Q: The target is a DUF11 domain-containing protein from Sphingomonadales, with the sequence: MSIARGLASSLAVAAFAFAGVAEARVSTDSSVYVERGSRGDMRTLENVDSLSPGDRIVTIVRWKRQDGRGGFTITNPLPEAVAYQSSGQPYEEVSVDGGRTWGRLGTLRIGTRLASPEDVTHVRWHIPARRAAQGRGQIAYSGIVR

The starting minibinder is: FNNLAELKRAIGNLMLIVLVMKELSDQKEEYQAVYDELAALYKEVSASSDESKLDEFTEKFDAIAEKYHALQDQ

A: All structures and outcomes discussed here are computed predictions, unverified by measurement.

Q: Should p.Leu16Tyr in the binder be considered a downgrade from the start?

A: No, it is predicted to be essentially a lateral move. In helix 1, Leu16 rests against target Glu35, Met42, Arg56 and Val58. Tyrosine adds a hydrogen bond to Glu35 but gives up Met42, and the binder shifts, costing its Ile17 some packing. Gains and losses seem to cancel, and the start remains the incumbent, our best design so far.

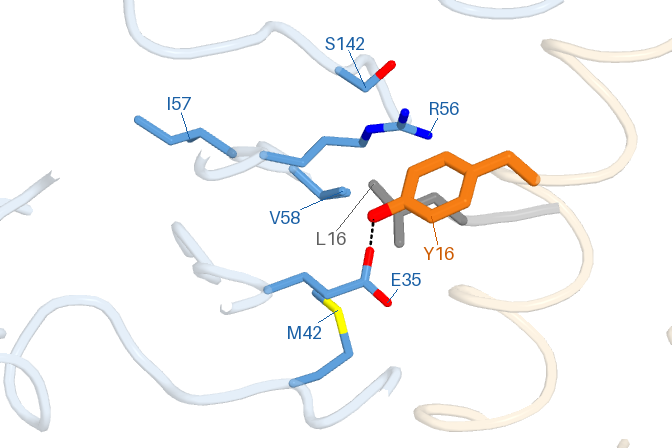
The p.Leu16Tyr change (old side chain gray, new orange) is shown with target Glu35, Met42, Arg56 and Val58 (blue). These views use one predicted model apiece and draw its polar contacts as dashes; the text follows the consensus of the predictions, so the two can differ.

Q: Would you expect p.Leu14Met with p.Tyr42Phe to destabilise the complex?

A: Yes, it is likely destabilised. Binder position 14 only grazes target Gly88 with either side chain, and binder position 42, in helix 2, makes no lasting contact. The contacts don't explain the decline.

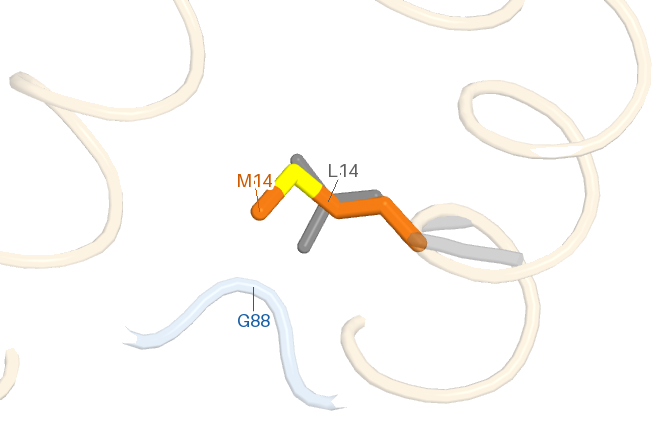
The p.Leu14Met change is shown beside target Gly88.

Q: If we make p.Leu14Ile, p.Leu16Arg, p.Val20Leu and p.Gln72Tyr, do we lose affinity?

A: Yes, predicted affinity falls sharply. Binder Arg16 forms a salt bridge with target Glu35, but sits near the like-charged Arg56 and loses Met42 and Val58. Binder position 20 loses target Ile60 as the pose shifts. Repulsion and lost hydrophobic contact may outweigh the new packing by binder Ile14 and Tyr72.

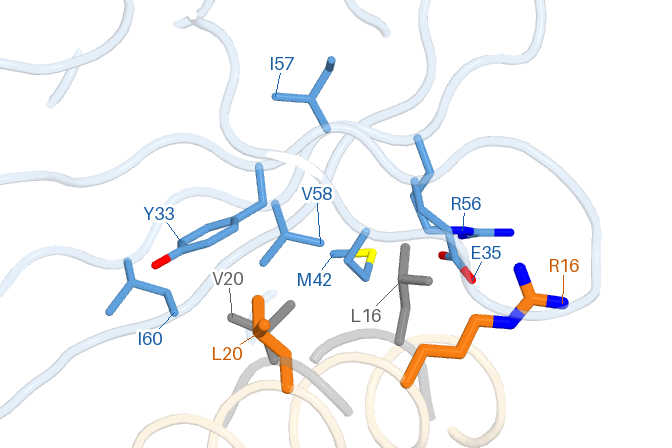
The p.Val20Leu and p.Leu16Arg changes appear with target Glu35, Met42, Arg56 and Ile60.

Q: Do p.Leu14Gln, p.Ile17Leu, p.Leu24Gln and p.Asp73Lys improve complementarity with the target?

A: No, modelled binding worsens greatly, and the binder has no reliable placement. In the incumbent, Ile17 and Leu24 cover target strand residues including Val58 and Ile60, while binder Asp73 pairs with target Arg130. Disturbing that hydrophobic cover or reversing the charge could each hurt.

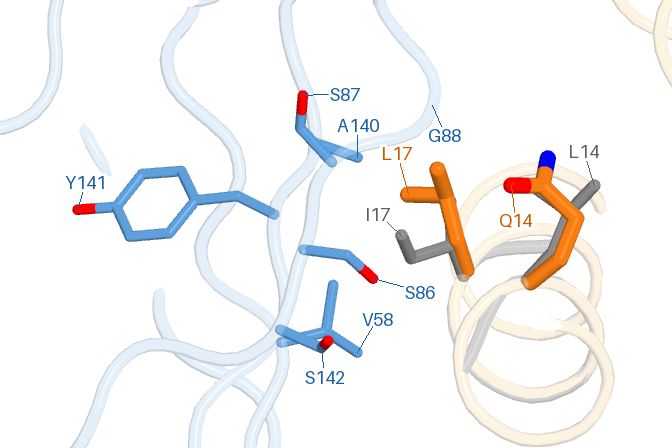
The p.Ile17Leu and p.Leu14Gln changes are laid onto the earlier pose, near target Val58, Gly88 and Tyr141.

Q: Is the p.Glu23Gln variant a downgrade from the incumbent?

A: No, it is a predicted upgrade and becomes the incumbent. Glu23, in helix 1, has no stable partner, whereas glutamine brushes target Tyr33 and Met42, and binder Leu24 now also reaches Tyr33. A neutral amide is probably easier than a charge to place beside this hydrophobic patch.

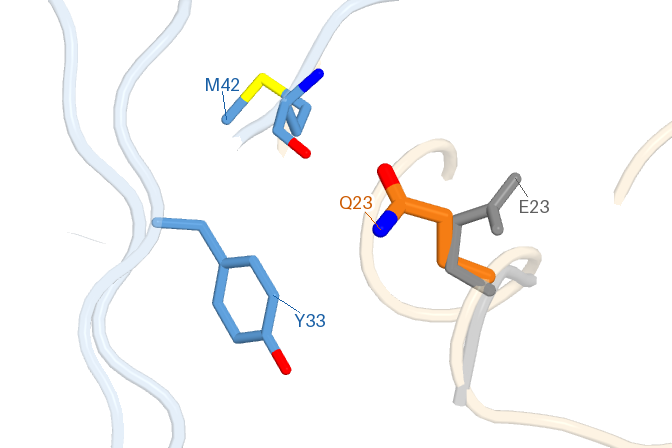
The p.Glu23Gln change is shown with target Tyr33 and Met42.

Q: With Gln23 carried forward, would you expect p.Ile17Phe to destabilise the complex?

A: Yes, it is likely much destabilised, with no dependable binding arrangement. Binder Ile17 nestles among target Val58, Ser87, Ala140, Tyr141 and Ser142. The larger, rigid ring may not fit there as this particular binder sits.

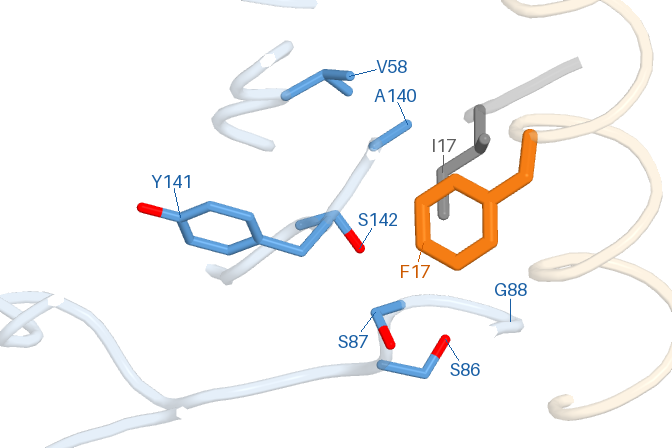
The p.Ile17Phe change appears among target Val58, Ser87, Ala140 and Tyr141.

Q: If we combine p.Ile17Phe, p.Met21Phe, p.Lys60Arg and p.His69Phe, do we lose affinity?

A: Yes, expected affinity drops steeply, and no clear pose emerges. Besides repeating the ring at 17, this replaces binder Met21, which lies against target Gln138, and binder His69 in helix 3, which hydrogen-bonds to the target's Gly88 backbone. Binder Lys60 has no regular partner. Phe17 could account for the loss alone, so we learn little about the others.

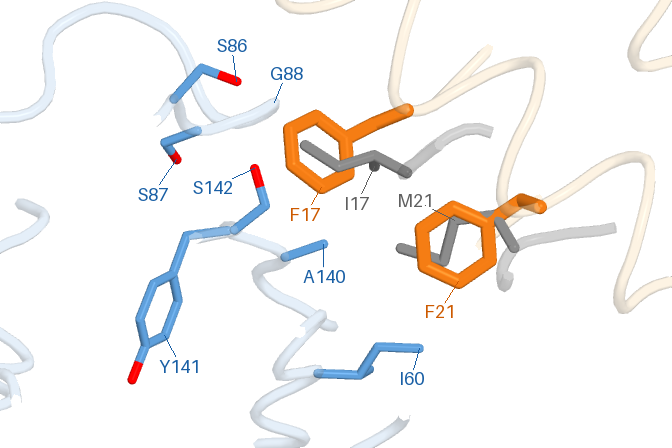
The p.Ile17Phe and p.Met21Phe changes are shown with target Ile60, Ala140 and Tyr141.

Q: Do p.Asn13Arg, p.Leu16Val, p.Val20Phe and p.Met21Thr make the interface more complementary?

A: No, predicted binding is far worse, and the binder's position is uncertain. All four alter the contact face of helix 1. Binder Val20 fits among target Tyr33, Met42, Val58 and Ile60, where phenylalanine may crowd, while shorter side chains at 16 and 21 may leave gaps.

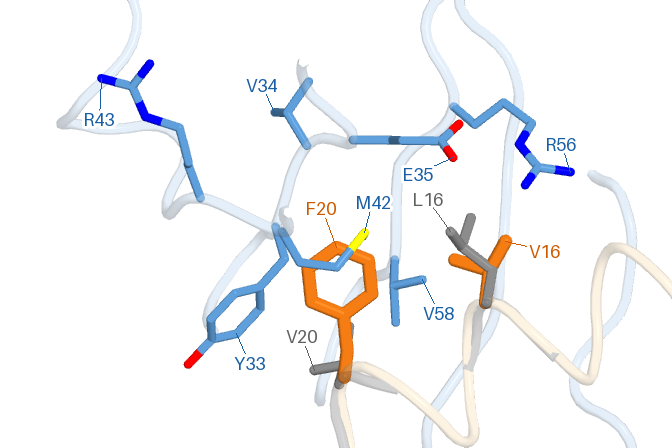
The p.Val20Phe and p.Leu16Val changes are laid onto the earlier pose, near target Tyr33, Met42 and Val58.

Q: Should p.Met21Ser with p.Leu24Met count as a downgrade?

A: Yes, a large predicted downgrade, without a convincing complex. Binder Met21 contacts target Gln138, and binder Leu24 covers target Tyr33 and Ile60. A small polar serine and a more flexible methionine plausibly loosen this packing, though their effects can't be separated.

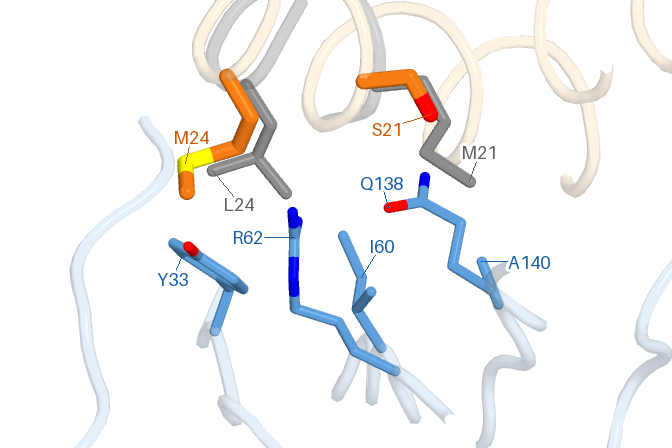
The p.Leu24Met and p.Met21Ser changes appear with target Tyr33, Ile60 and Gln138.

Q: Would p.Leu16Tyr destabilise the complex now that the binder has Gln23?

A: Yes, it is likely destabilised. Tyrosine again hydrogen-bonds to target Glu35 and leaves Met42. The pose shifts, drawing binder Ile17 off target Val58, Ala140 and Tyr141. That may outweigh the new bond, although the contacts don't clearly explain why a similar trade is neutral in the starting design.

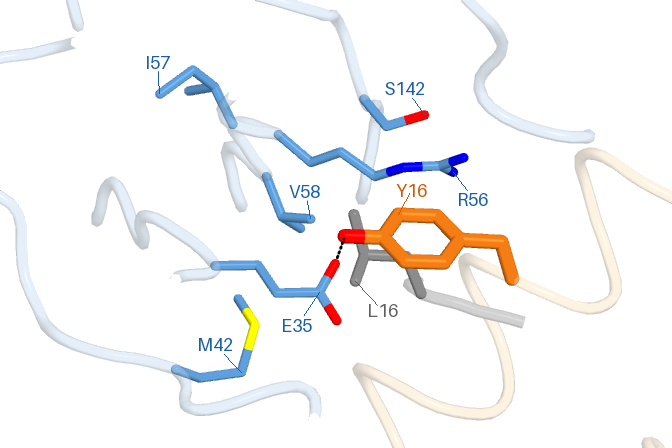
The p.Leu16Tyr change is shown with target Glu35, Arg56, Val58 and Ser142.

Q: If we make p.Leu19Met, p.Gln23Phe, p.Leu24Met and p.Tyr35Ser, do we lose affinity?

A: Yes, computed affinity falls a long way, leaving the docking unresolved. The helix 1 changes disturb residues facing target Gly40, Tyr33, Met42 and Ile60. Binder Tyr35, in helix 2, makes no persistent target contact, so any effect there may come through the fold. Met24 recurs in a poor variant, but is never tested alone.

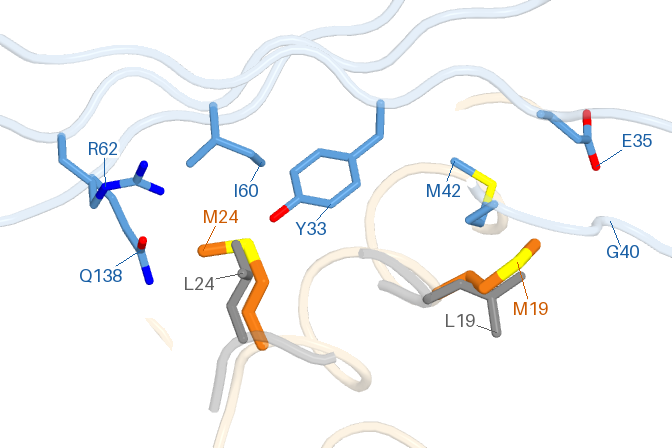
The p.Leu24Met and p.Leu19Met changes appear with target Tyr33, Gly40 and Ile60.

Q: Do p.Asn13Val, p.Leu19Arg, p.Val20Ser and p.Gln23Lys improve complementarity?

A: No, modelled binding worsens despite new polar contacts. Binder Arg19 and Lys23 form salt bridges with target Glu35, and binder Ser20 hydrogen-bonds to target Glu35 and Arg56. But the pose shifts, position 20 loses target Tyr33, Val58 and Ile60, and binder Leu16 sheds much of its packing. Polar bonds compete with water and probably don't repay the lost hydrophobic burial.

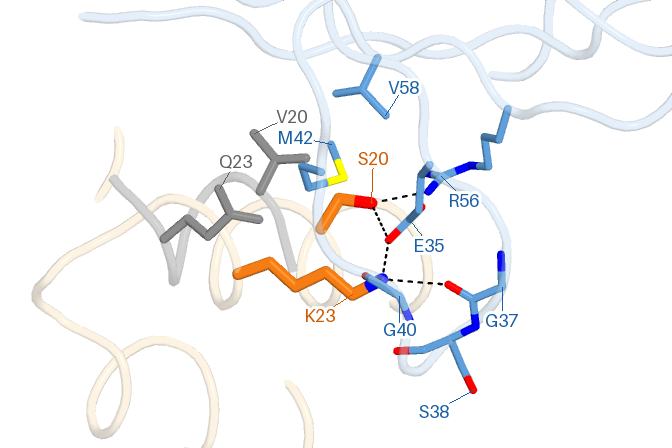
The p.Val20Ser and p.Gln23Lys changes are shown with target Glu35, Gly40, Met42 and Arg56.

Q: Is the variant with p.Asn13Tyr, p.Leu14Ile, p.Val20Tyr and p.Gln23Asn a downgrade?

A: Yes, a severe one by prediction, with no trustworthy pose. Tyrosines replace binder Asn13, beside target Gln85, and the compact binder Val20 in its hydrophobic site. Excess bulk is a plausible cause, but no change is isolated.

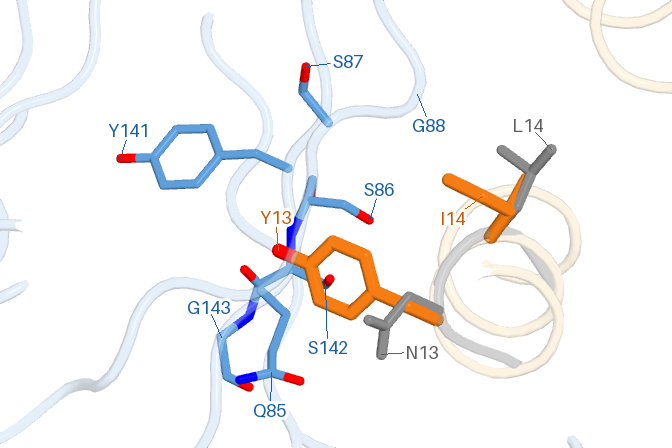
The p.Asn13Tyr and p.Leu14Ile changes are laid onto the earlier pose, near target Gln85, Ser86 and Gly88.

Q: Would you expect p.Val20Leu, p.Tyr35Gln, p.His69Phe and p.Gln72Leu to destabilise the complex?

A: Yes, it is likely strongly destabilised. Binder Leu20 keeps valine's partners, Leu72 leans on target Gln138, and binder Gln35 stays unengaged. Binder Phe69 retains its loop packing but cannot hydrogen-bond to target Gly88. The binder's Leu24 and Asp73 also lose target Ile60 and Gln134, respectively. These losses may contribute, but hardly explain so large a drop.

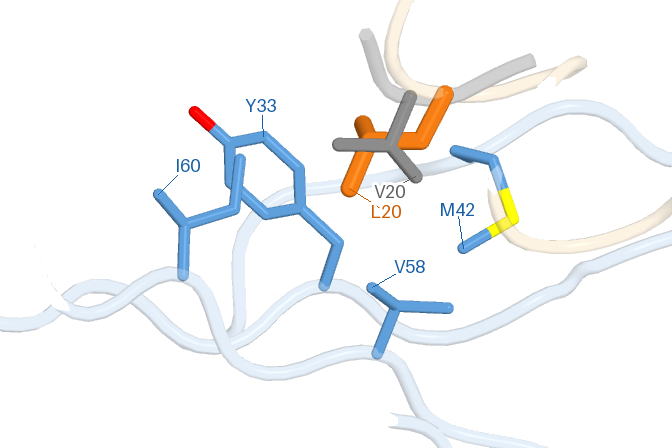
The p.Val20Leu change appears among target Tyr33, Met42, Val58 and Ile60.

Q: If we make p.Met21Phe and p.His69Leu, do we lose affinity?

A: No, we gain predicted affinity, and both changes join the incumbent. Where binder Met21 reaches only target Gln138, phenylalanine also spans Ile60 and Ala140. Binder Leu69 keeps only target Pro90, giving up the Gly88 hydrogen bond, while binder Asn13 gains one to the target's Ser86 backbone. The ring's broader cover of the strands is a plausible cause, though neither change is tested alone.

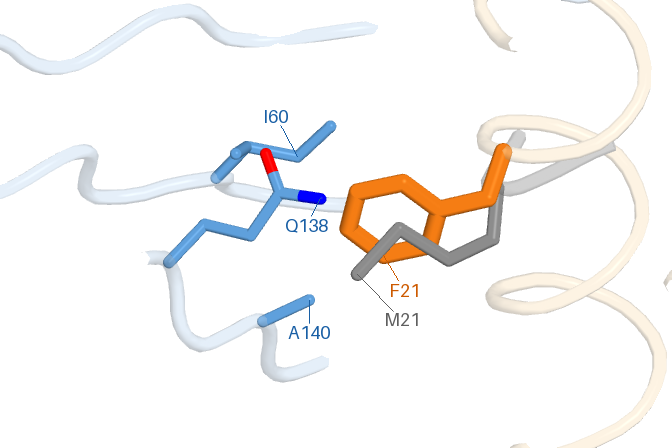
The p.Met21Phe change is shown with target Ile60, Gln138 and Ala140.

Q: On that incumbent, do p.Leu14Met, p.Leu16Tyr, p.Ile17Phe and p.Leu69Phe improve complementarity?

A: Yes, predicted binding improves, and all four are carried forward. In a shifted pose, binder Phe17 keeps isoleucine's partners and adds target Ser86, Ser87 and Gly88. Binder Tyr16 trades target Met42 for a hydrogen bond to Glu35. Binder Met14 reaches target Pro90, and binder Phe69 extends from that proline to target Gln89 and Arg131. The binder's Phe1, Glu6 and Phe61 also engage target Tyr91, Arg104 and Pro90, respectively, though the Ser86 hydrogen bond goes.

The earlier, much poorer variant with Phe17, Phe21 and Phe69 differs only in having Leu14, Leu16 and Arg60. Perhaps Met14 and Tyr16 help seat the helix so that the ring at 17 fits.

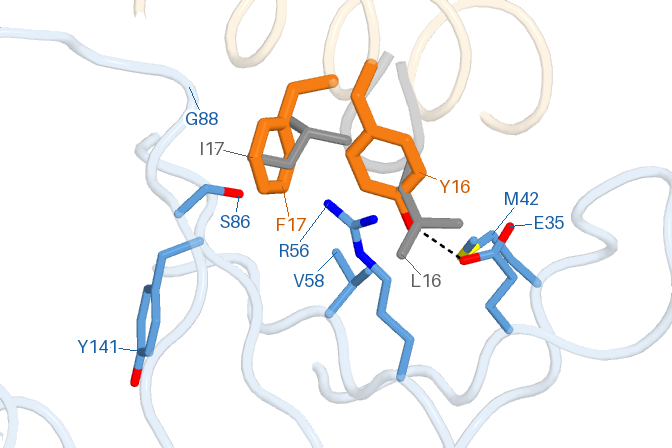
The p.Ile17Phe and p.Leu16Tyr changes appear with target Glu35, Val58, Ser86 and Tyr141.

Q: Should p.Glu6Ser, p.Phe61Gln, p.Glu66Lys and p.Phe69Leu together be considered a downgrade?

A: Yes, a major predicted downgrade. The salt bridges from binder Glu6 and Glu66 to target Arg104 and Arg130 disappear. Binder positions 61 and 14 release target Pro90, and binder Leu69 no longer reaches target Gln89. Lost charge pairing and thinner cover of the loop probably both matter.

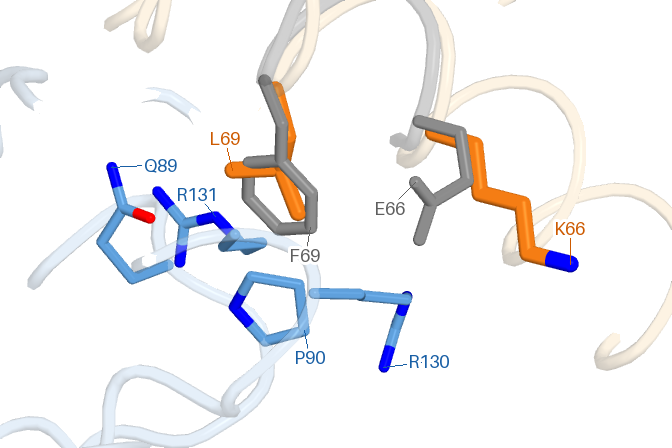
The p.Phe69Leu and p.Glu66Lys changes are shown with target Gln89, Pro90, Arg130 and Arg131.

Q: Would you expect p.Asp62Val to destabilise the complex?

A: Yes, it is likely destabilised. Binder Asp62, in helix 3, hydrogen-bonds to target Tyr91. Valine's side chain cannot do so and finds no other partner, which suggests that this bond is useful.

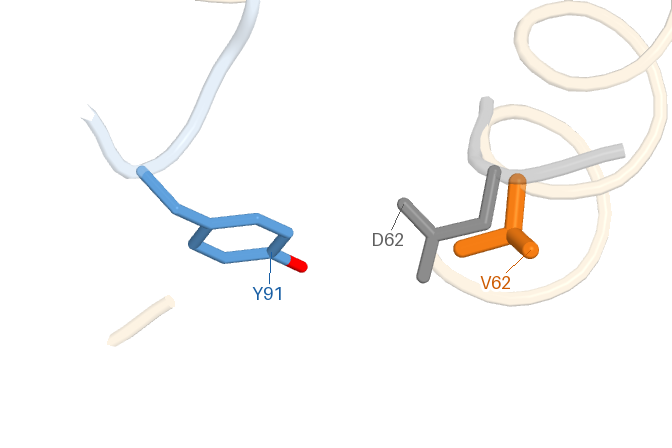
The p.Asp62Val change is shown beside target Tyr91.

Q: Which design is best overall?

A: The incumbent carrying p.Leu14Met, p.Leu16Tyr, p.Ile17Phe, p.Met21Phe, p.Glu23Gln and p.His69Phe, which is predicted to bind far better than the start. Its sequence is: FNNLAELKRAIGNMMYFVLVFKQLSDQKEEYQAVYDELAALYKEVSASSDESKLDEFTEKFDAIAEKYFALQDQ

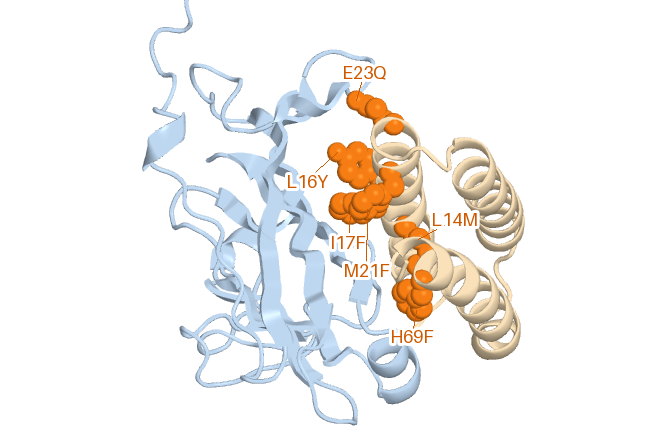
The final complex shows the target in pale blue and the binder in pale orange, with side chains that differ from the start as orange spheres.

Q: What does this target want from a binder?

A: The predictions favor a largely hydrophobic helix 1 across the target's strands. On the binder, that means phenylalanines at 17 and 21 around target Val58, Ile60 and Ala140, compact Val20 and Leu24 by target Met42, Tyr16 bonding to target Glu35, and neutral glutamine at 23. They also favor enclosing target Pro90 with binder Met14, Phe61 and Phe69. Acidic binder residues complete the interface: Glu6, Glu66 and Asp73 pair with target Arg104, Arg130 and Arg131, and binder Asp62 bonds to target Tyr91.

They disfavor losing that last bond and, judging only from combined changes, enlarging binder Val20, shrinking position 21, putting a positive charge beside target arginines, or trading hydrophobic packing for polar contacts. The rings at 16 and 17 depend on context: neither helps alone, and the predictions favor them only alongside other changes that come with a shifted pose.